# Editing an antibody Fv against the splicing factor PWI

The surface this antibody covered on the splicing factor PWI from Botryosphaeriaceae was mostly helical. Methionine, leucine and phenylalanine side chains formed a hydrophobic patch, and beside it lay an acidic loop and helix ends with exposed backbone. All structures and binding effects described here were computed from modelled interfaces, and none was measured.

Target: MKLLKSTKFPPEFEEKVDTTKVQMDIMKKWIATKIQQILENDDDMVVDFVYNLLDGERYPDPKKLQIALGGFLHEDAPRFVKEFWSLCLSAQSNKDTLGVPRELLEMKKDEMKQDKVRRIHPV

Starting Fv: VH: EVQLVESGGDLVKPGGSLKLSCAASGFTFSNFEMSWVRQTPDKRLEWVATIRGRRLSTYYPDSVKGRFTISRDNAKNTLYLQMSSLKSEDSAMYYCARASEHSPVVFEYWGQGTLVTVSA VL: DIVMTQSPSSLTVTAGEKVTMSCTSSQSDELSQYQKPYLTWYQQKPGQPPKVLIYWGSKRASGVPDRFTGSGSGTDFTLTISSVQAEDLAVYYCQNQFGDSNTFGGGTKLELK

Modelled complex:
């Protein structure tokens, strides 16, 4: 309550995300990459903590997510959650991307290219 | 083995300045978040400062913000704490601490400490 | 900042007894459920720096004997030593880094008869 009242949040946090309209497996990969970049290591525990906060939540609360990550991520927590939320809003509003944020379409294309290369040059 | 050795603790007057050092060995220094934690004479523990390994972002409690500066020299495997405007409540044993591989909020390794006394 | 209140401030027990000590967080609103990953227990033996015992509220650090158990959730956390040994003479501290806080409890001193 105290941290929720004393923290200023971006206006987009008032918009709901319905996770059934978002490919959360894609979002989880983005989360893992971003958290590991912020923490400068390959630690899974904070990544798993974020996954646990999202699992079973059809309508996640970005304000609580930001505060819950504050001790791990410091000033990167508001940046991380703002970017995460923007990606989710993009994904759910884009019928043509089947729940993939437009911003992450390049990541999906690169994965498809790597799979094709591995099949042509099996090791 | 991980080793952390603090130095530079001394007797100083209020308003004075002091720079602490912590020599690190036995691990890849730049991969780890490093912190200073102090223990006051009444045995209370207080977090003082944290610095990230490569990004070098720094964090402080309000009690020392603006007076203390944590820094590191990754080429020398050395952590520093520059203290200024020292007060009697800054008197403590100052520990150098390394974060855990598993959680950045866990102080997994500690040095033996260096004593700072602020007295008129 | 979050205040961590440890109880009792000291304990005197006989070797082999079960010991329980508590750590209570002042962060008591609907966000209290997110504190456990930030809850760490340390042991400080006389003349030594602190040593981590329990992190993530309940996970034993490497080399820590099974007799040490961390438990709890929300605002209330407990360290239990199932059968106290002579080498367990120490002060025990909890730490919480939830939100923008990073604070230690006042400690529980364990003494043996």
């Amino acid at each position: 309550m105290k941290l929720l009242k004393s923290t200023k949040f971006p206006p987009e946090f008032e918009e709901k995300v319905d996770t059934t309209k978002v490919q959360m497996d894609i979002m989880k990969k983005w989360i893992a990459t971003k958290i590991q970049q912020i923490l400068e290591n390959d630690d899974d525990m904070v990544v798993d903590f974020v996954y646990n906060l999202l699992d079973g939540e059809r309508y996640p609360d970005p304000k609580k997510l930001q505060i819950a990550l504050g001790g791990f991520l410091h000033e990167d927590a508001p940046r991380f959650v703002k970017e995460f939320w923007s990606l989710c809003l993009s994904a759910q509003s884009n019928k043509d991307t089947l729940g993939v944020p437009r911003e992450l379409l390049e990541m999906k294309k690169d994965e498809m290219k790597q799979d094709k290369v591995r099949r042509i040059h099996p090791v | 083995e991980v080793q952390l050795v603090e130095s530079g603790g001394d007797l100083v007057k209020p308003g004075g300045s002091l720079k602490l050092s912590c020599a690190a060995s036995g691990f890849t220094f730049s991969n780890f978040e490093m912190s200073w934690v102090r223990q006051t004479p009444d045995k209370r523990l207080e977090w003082v400062a944290t610095i990230r390994g490569r990004r070098l972002s720094t964090y402080y409690p309000d009690s020392v913000k603006g007076r203390f500066t944590i820094s590191r020299d990754n080429a020398k495997n050395t952590l520093y704490l520059q203290m200024s405007s020292l007060k009697s409540e800054d008197s403590a044993m100052y520990y150098c601490a390394r974060a855990s591989e598993h959680s950045p909020v866990v102080f997994e390794y500690w040095g033996q400490g260096t004593l700072v006394t602020v007295s008129a | 900042d979050i205040v961590m209140t440890q109880s009792p401030s000291s304990l005197t027990v006989t070797a082999g007894e079960k010991v329980t000590m508590s750590c209570t967080s002042s962060q008591s609103d609907e966000l209290s459920q997110y504190q456990k990953p930030y809850l760490t227990w340390y042991q400080q033996k006389p003349g030594q720096p602190p040593k981590v015992l329990i992190y993530w509220g309940s996970k034993r650090a490497s080399g820590v004997p099974d007799r040490f158990t961390g438990s709890g959730s929300g605002t209330d956390f407990t360290l239990t030593i199932s059968s106290v040994q002579a080498e367990d003479l120490a002060v025990y501290y909890c730490q919480n880094q939830f939100g923008d806080s990073n604070t230690f409890g006042g400690g529980t001193k364990l003494e043996l008869k």

HC and LC mark the binder's heavy and light chains, and residues without either label belong to the target. Numbering runs sequentially along each chain. A script chose the edits, making each variant from the current lead, which at first was the starting Fv.

## 1. LC Y34S

When LC Y34S went into the binder, predicted affinity for the target fell sharply. The tyrosine, in CDR-L1, had rested against L53 and A68 on the target's helices. Serine keeps a hydroxyl but has neither the reach nor the flat surface of the ring, so it probably left those residues uncovered. The variant could not be placed reliably on the target, and it was dropped.

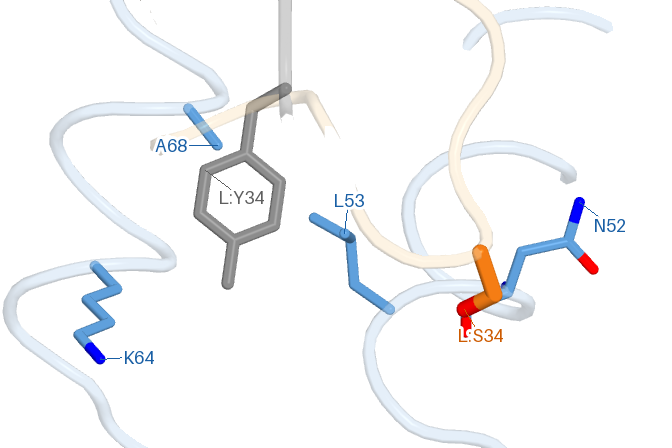
LC Y34S laid onto the earlier pose, with the old side chain in gray, the new one in orange, and target residues N52, L53, K64 and A68 in blue. Here and below, any dashes link polar atoms that lie close in one sampled model; the discussion ignores those that don't recur across predictions.

## 2. HC S103Y

Put simply, HC S103Y was predicted to make the binder stick far less tightly. This CDR-H3 serine had only grazed D43 and F72, so there was little contact to lose. Tyrosine may have been too bulky for the space, although no dependable model of the complex emerged to show a clash. The serine stayed.

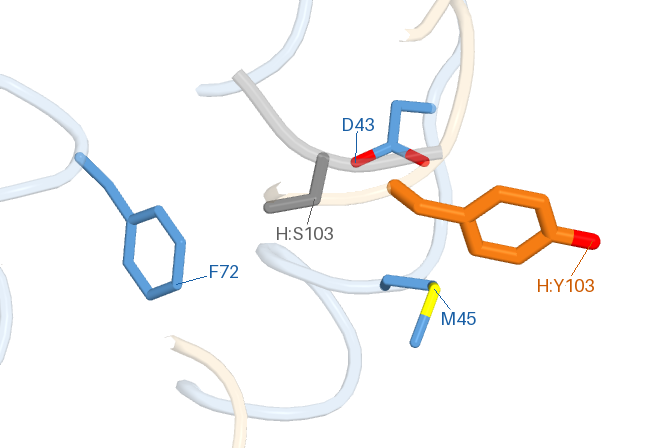
HC S103Y laid onto the earlier pose, near target residues D43, M45 and F72.

## 3. HC H102Y/LC D29W

The HC H102Y/LC D29W variant, set against the current lead, was a much weaker binder in the predictions. HC H102 in CDR-H3 had brushed D43 and M45, while LC D29 in CDR-L1 lay just within reach of M1 and K2. With larger aromatics at both sites, the binding mode became uncertain. Crowding was plausible, but I could not assign it to either edit, and neither was kept.

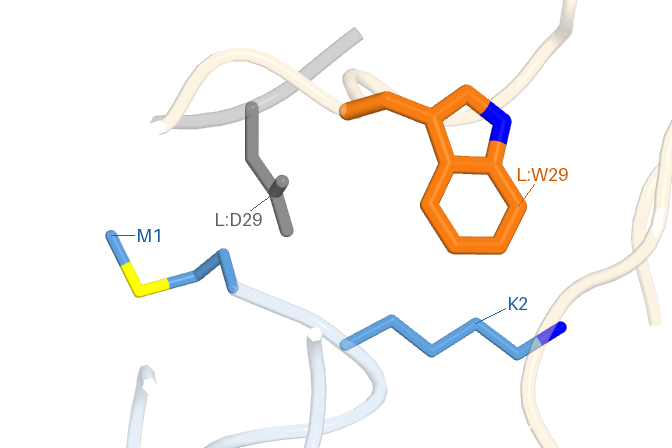
LC D29W laid onto the earlier pose, beside target residues M1 and K2.

## 4. HC R52K/LC E30S

With HC R52K/LC E30S in the binder, computed affinity dropped steeply. HC R52 in CDR-H2 had hydrogen-bonded to the backbone of I38 and L73 and formed a salt bridge with D76. LC E30 in CDR-L1 had leaned on L4 and paired with K64.

Lysine retains the charge but lacks the broad guanidinium group that lets arginine span several acceptors, and serine cannot make a salt bridge. Either loss could have mattered. The variant had no trustworthy pose and was set aside.

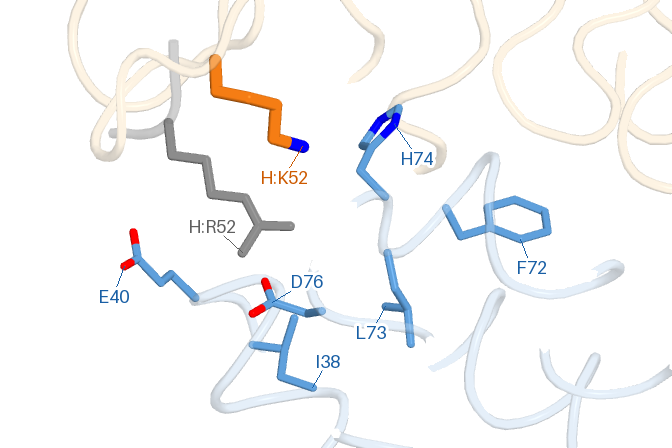
HC R52K among target residues I38, E40, L73 and D76.

## 5. LC P37L

In short, LC P37L greatly loosened the binder's predicted hold. The compact CDR-L1 proline had sat against F49 and F72. Leucine suits aromatic neighbours chemically, but it needs more room and removes proline's restraint on the backbone. I suspected size, although no reliable pose was available to check this. The starting Fv remained the current lead.

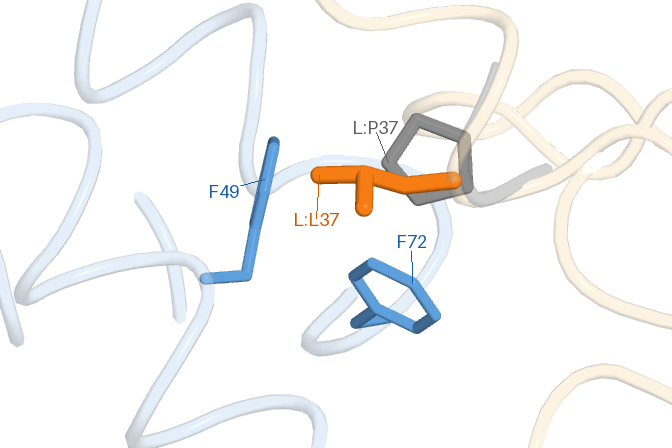
LC P37L laid onto the earlier pose, facing target residues F49 and F72.

## 6. HC E101R

Set against the current lead, the HC E101R variant was a stronger predicted binder. The CDR-H3 glutamate had made only glancing contact with N41 and D43, whereas the arginine hydrogen-bonded to N41 through its own backbone. HC H102 settled against D43 and HC S57 gained a hydrogen bond to E75, while the bonds from HC G53 to E40 and LC Q97 to G71 disappeared.

Since N41 lies among E40, D42 and D43, removing a negative charge probably let CDR-H3 approach that loop more comfortably. This variant became the current lead.

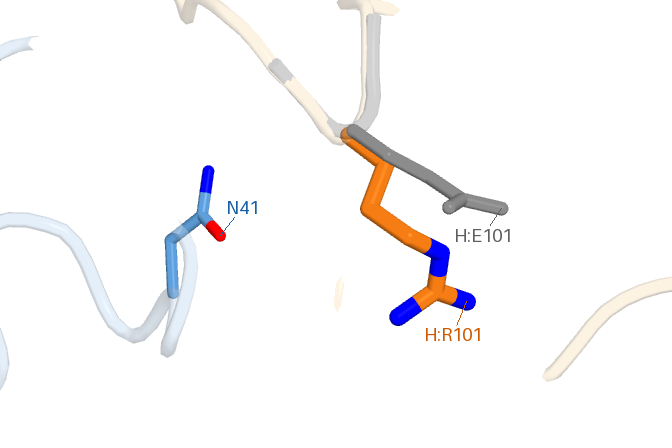
HC E101R beside target residue N41.

## 7. HC G53Q/LC P37A

When HC G53Q/LC P37A was introduced, predicted affinity rose. In CDR-H2, the glycine had scarcely reached E40, but glutamine lay against it and hydrogen-bonded to the backbone of L39 and E40. In CDR-L1, alanine kept proline's contact with F49 but not F72. HC R52 and HC R54 gained bonds to the backbone of F72 and E40, respectively, while HC R52 lost D76, HC S57 lost E75 and LC Y34 lost K64.

The glutamine's bonds were an attractive explanation, but the edits were not tested separately. Alanine's acceptability did suggest that leucine's trouble at LC position 37 had been bulk. Both edits were carried forward.

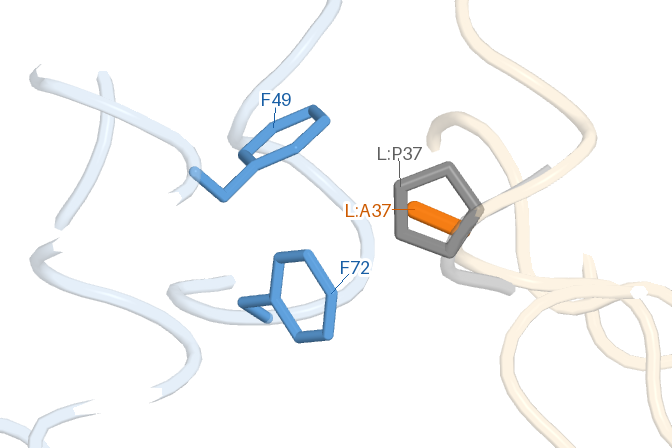
LC P37A next to target residues F49 and F72.

## 8. HC R101Q/LC Y55H

Put simply, HC R101Q/LC Y55H left the modelled binder sticking about as tightly as before. Glutamine preserved the backbone hydrogen bond to N41, consistent with the idea that losing the glutamate had mattered more than gaining a positive charge. The framework residue LC Y55 had touched M45, whereas histidine found no lasting partner. That contact looked dispensable, unless the edits offset each other. The current lead was unchanged.

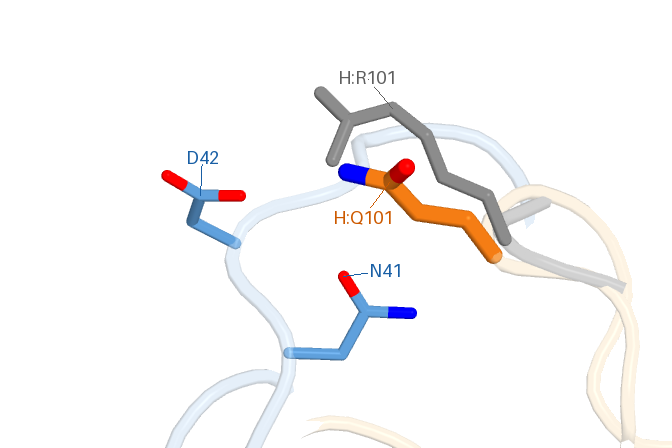
HC R101Q near target residues N41 and D42.

## 9. HC R54W

Compared with the current lead, the HC R54W variant was predicted to bind far more weakly. This CDR-H2 arginine had held E40 through hydrogen bonds and a salt bridge, and tryptophan merely lay against it. HC Q53 also lost its bond to L39, LC G99 its bond to G71, and LC K59 its contact with M45, although LC F98 picked up A68. An aromatic surface was apparently a poor substitute for polar pairing with the acidic loop, and the arginine stayed.

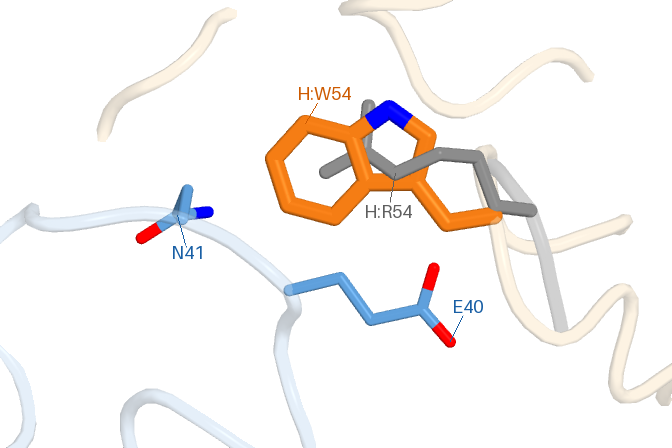
HC R54W beside target residues E40 and N41.

## 10. HC R55L

When HC R55L went in, predicted affinity roughly held. The CDR-H2 arginine had rested on E40, bonded to it through the backbone and formed a salt bridge with D76. Leucine only skimmed I38 and E40, and neighbouring residues lost hydrogen bonds to the target's backbone. However, HC R52 regained D76 and HC R101 paired with D42, so other arginines may have compensated. The edit was not retained.

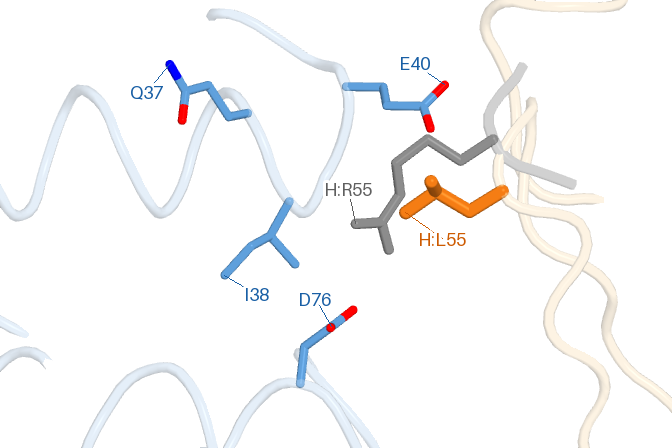
HC R55L with target residues Q37, I38, E40 and D76.

## 11. HC Q53D/LC Y38K

In plain terms, HC Q53D/LC Y38K made the predicted grip much weaker. HC Q53 had engaged L39 and E40. LC Y38 in CDR-L1 had covered A68, G71 and F72 while hydrogen-bonding to the backbone of A68 and F72.

No convincing pose was found for the variant. Aspartate would bring negative charge to an acidic loop, and lysine would replace a ring with a charge on a largely nonpolar surface. Either could have been costly, and both were discarded.

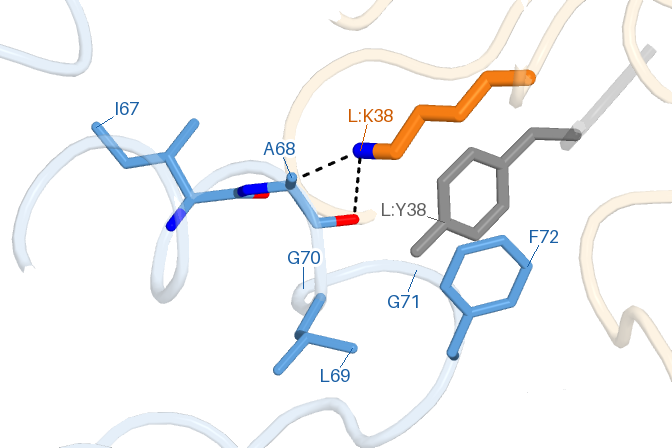
LC Y38K beside the target stretch from I67 to F72.

## 12. LC G99Q/LC D100E

The LC G99Q/LC D100E variant, set against the current lead, was computed to be a stronger binder. In CDR-L3, the glycine's backbone bond to G71 gave way to glutamine packing against L3 and I67. The aspartate had barely reached L3, and glutamate made no steady contact. LC Y34 regained K64, while LC F98 left I67, LC Y55 left M45 and HC R54 lost its bond to the E40 backbone.

Glutamine's methylene groups may have covered the hydrophobic surface better, but an indirect contribution from LC D100E could not be excluded. The pair entered the current lead.

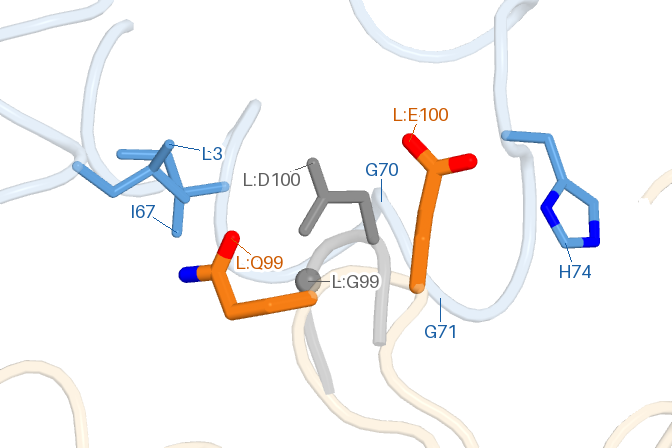
LC G99Q/LC D100E near target residues L3, I67, G70, G71 and H74.

## 13. HC R52H

Once HC R52H was in the binder, expected affinity fell a long way. In the current lead, the arginine bonded to the L73 backbone and paired with D76. Histidine, shorter and mostly neutral, kept no stable contact. HC Q53 and HC R54 also lost interactions with E40, although LC Y55 returned to M45. This single edit suggested that the arginine helped seat CDR-H2 as a whole, in keeping with the earlier variant carrying lysine here. It was not adopted.

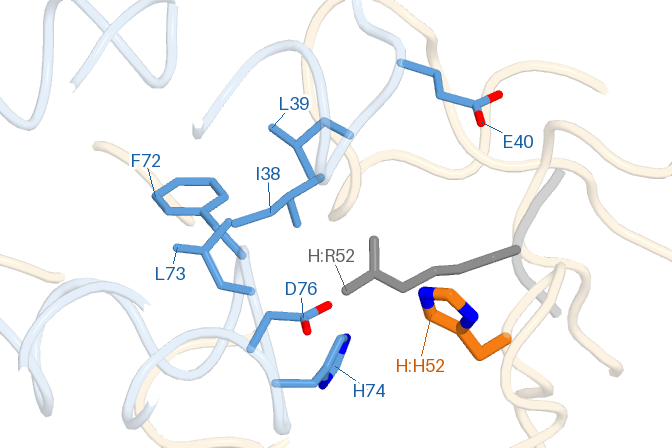
HC R52H among target residues I38, E40, L73 and D76.

## 14. HC F32Y/HC V106A

Simply put, HC F32Y/HC V106A was predicted to make the binder stick less tightly. Neither position, in CDR-H1 and CDR-H3 respectively, touched the target steadily before or after, so direct contacts did not explain the result. HC R101 lost N41 and HC H102 lost D43, while HC P104 gained V46 and HC R54 regained its bond to the E40 backbone. Altered packing inside the antibody may have shifted CDR-H3. Neither edit was kept.

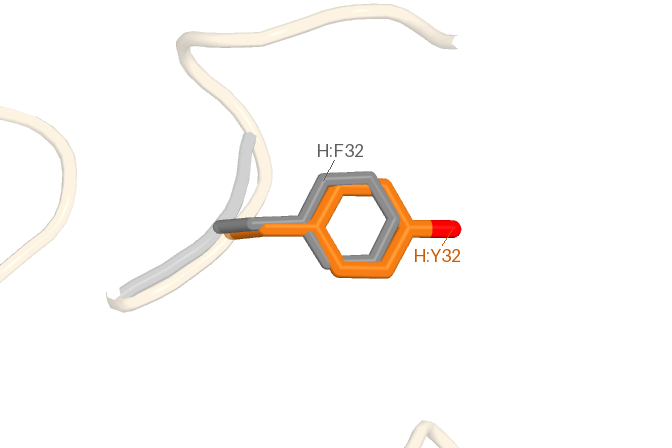
HC F32Y, with no target residue close enough to be drawn.

## 15. HC E33R

Beside the current lead, the HC E33R variant was an essentially equivalent predicted binder. The CDR-H1 glutamate had no steady partner on the target, whereas arginine hydrogen-bonded to H74 and the F72 backbone. Contacts with E40, V46 and M45 appeared elsewhere, but HC R52, HC R55 and HC R101 lost their bonds to L73, I38 and N41, respectively. Gains and losses seemed to cancel, and the current lead stood.

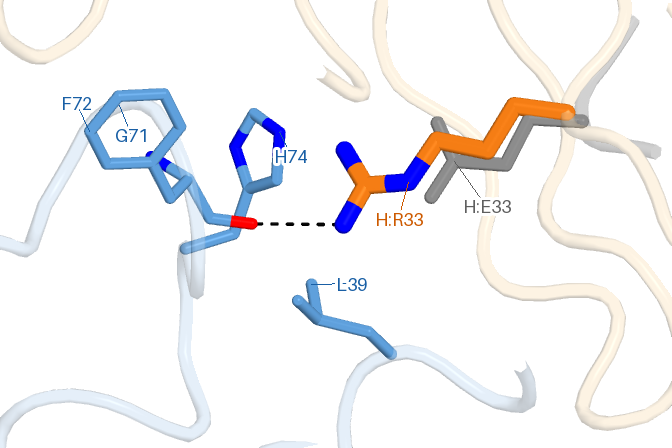
HC E33R near target residues L39, G71, F72 and H74.

## What this target wants from a binder

The best design carried HC G53Q/HC E101R/LC P37A/LC G99Q/LC D100E. Its interface was modelled with confidence, and it was predicted to bind far better than the starting Fv.

Final Fv: VH: EVQLVESGGDLVKPGGSLKLSCAASGFTFSNFEMSWVRQTPDKRLEWVATIRQRRLSTYYPDSVKGRFTISRDNAKNTLYLQMSSLKSEDSAMYYCARASRHSPVVFEYWGQGTLVTVSA VL: DIVMTQSPSSLTVTAGEKVTMSCTSSQSDELSQYQKAYLTWYQQKPGQPPKVLIYWGSKRASGVPDRFTGSGSGTDFTLTISSVQAEDLAVYYCQNQFQESNTFGGGTKLELK

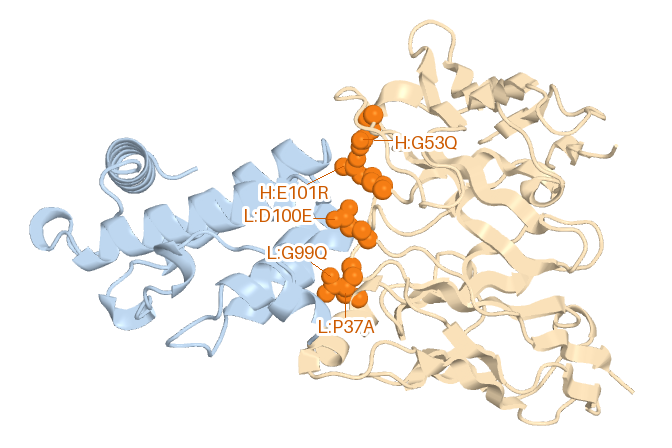
The whole final complex, with the target in pale blue, the binder in pale orange and the side chains that differ from the start as orange spheres.

Along the acidic edge, the predictions favored hydrogen-bond donors and positive charge, most clearly HC R52 facing D76 and HC R54 facing E40. Glutamine fitted at HC position 53, and HC position 101 seemed to want arginine or glutamine in place of an acid. HC R55 was replaceable despite its contacts.

Over the helices, they favored an aromatic ring at LC Y34 and a small side chain at LC position 37. LC Q99 covered L3 and I67 as part of a favorable pair of edits. LC Y38, LC W56, HC P104 and HC V105 surrounded F72 in the final model, though none was tested alone.

The predictions argued against replacing HC R52 or HC R54, shrinking LC Y34, bringing acids near the E40 loop, or adding bulk at HC S103 and LC position 37. New contacts at the rim offered no predicted advantage when offset by losses along the acidic edge.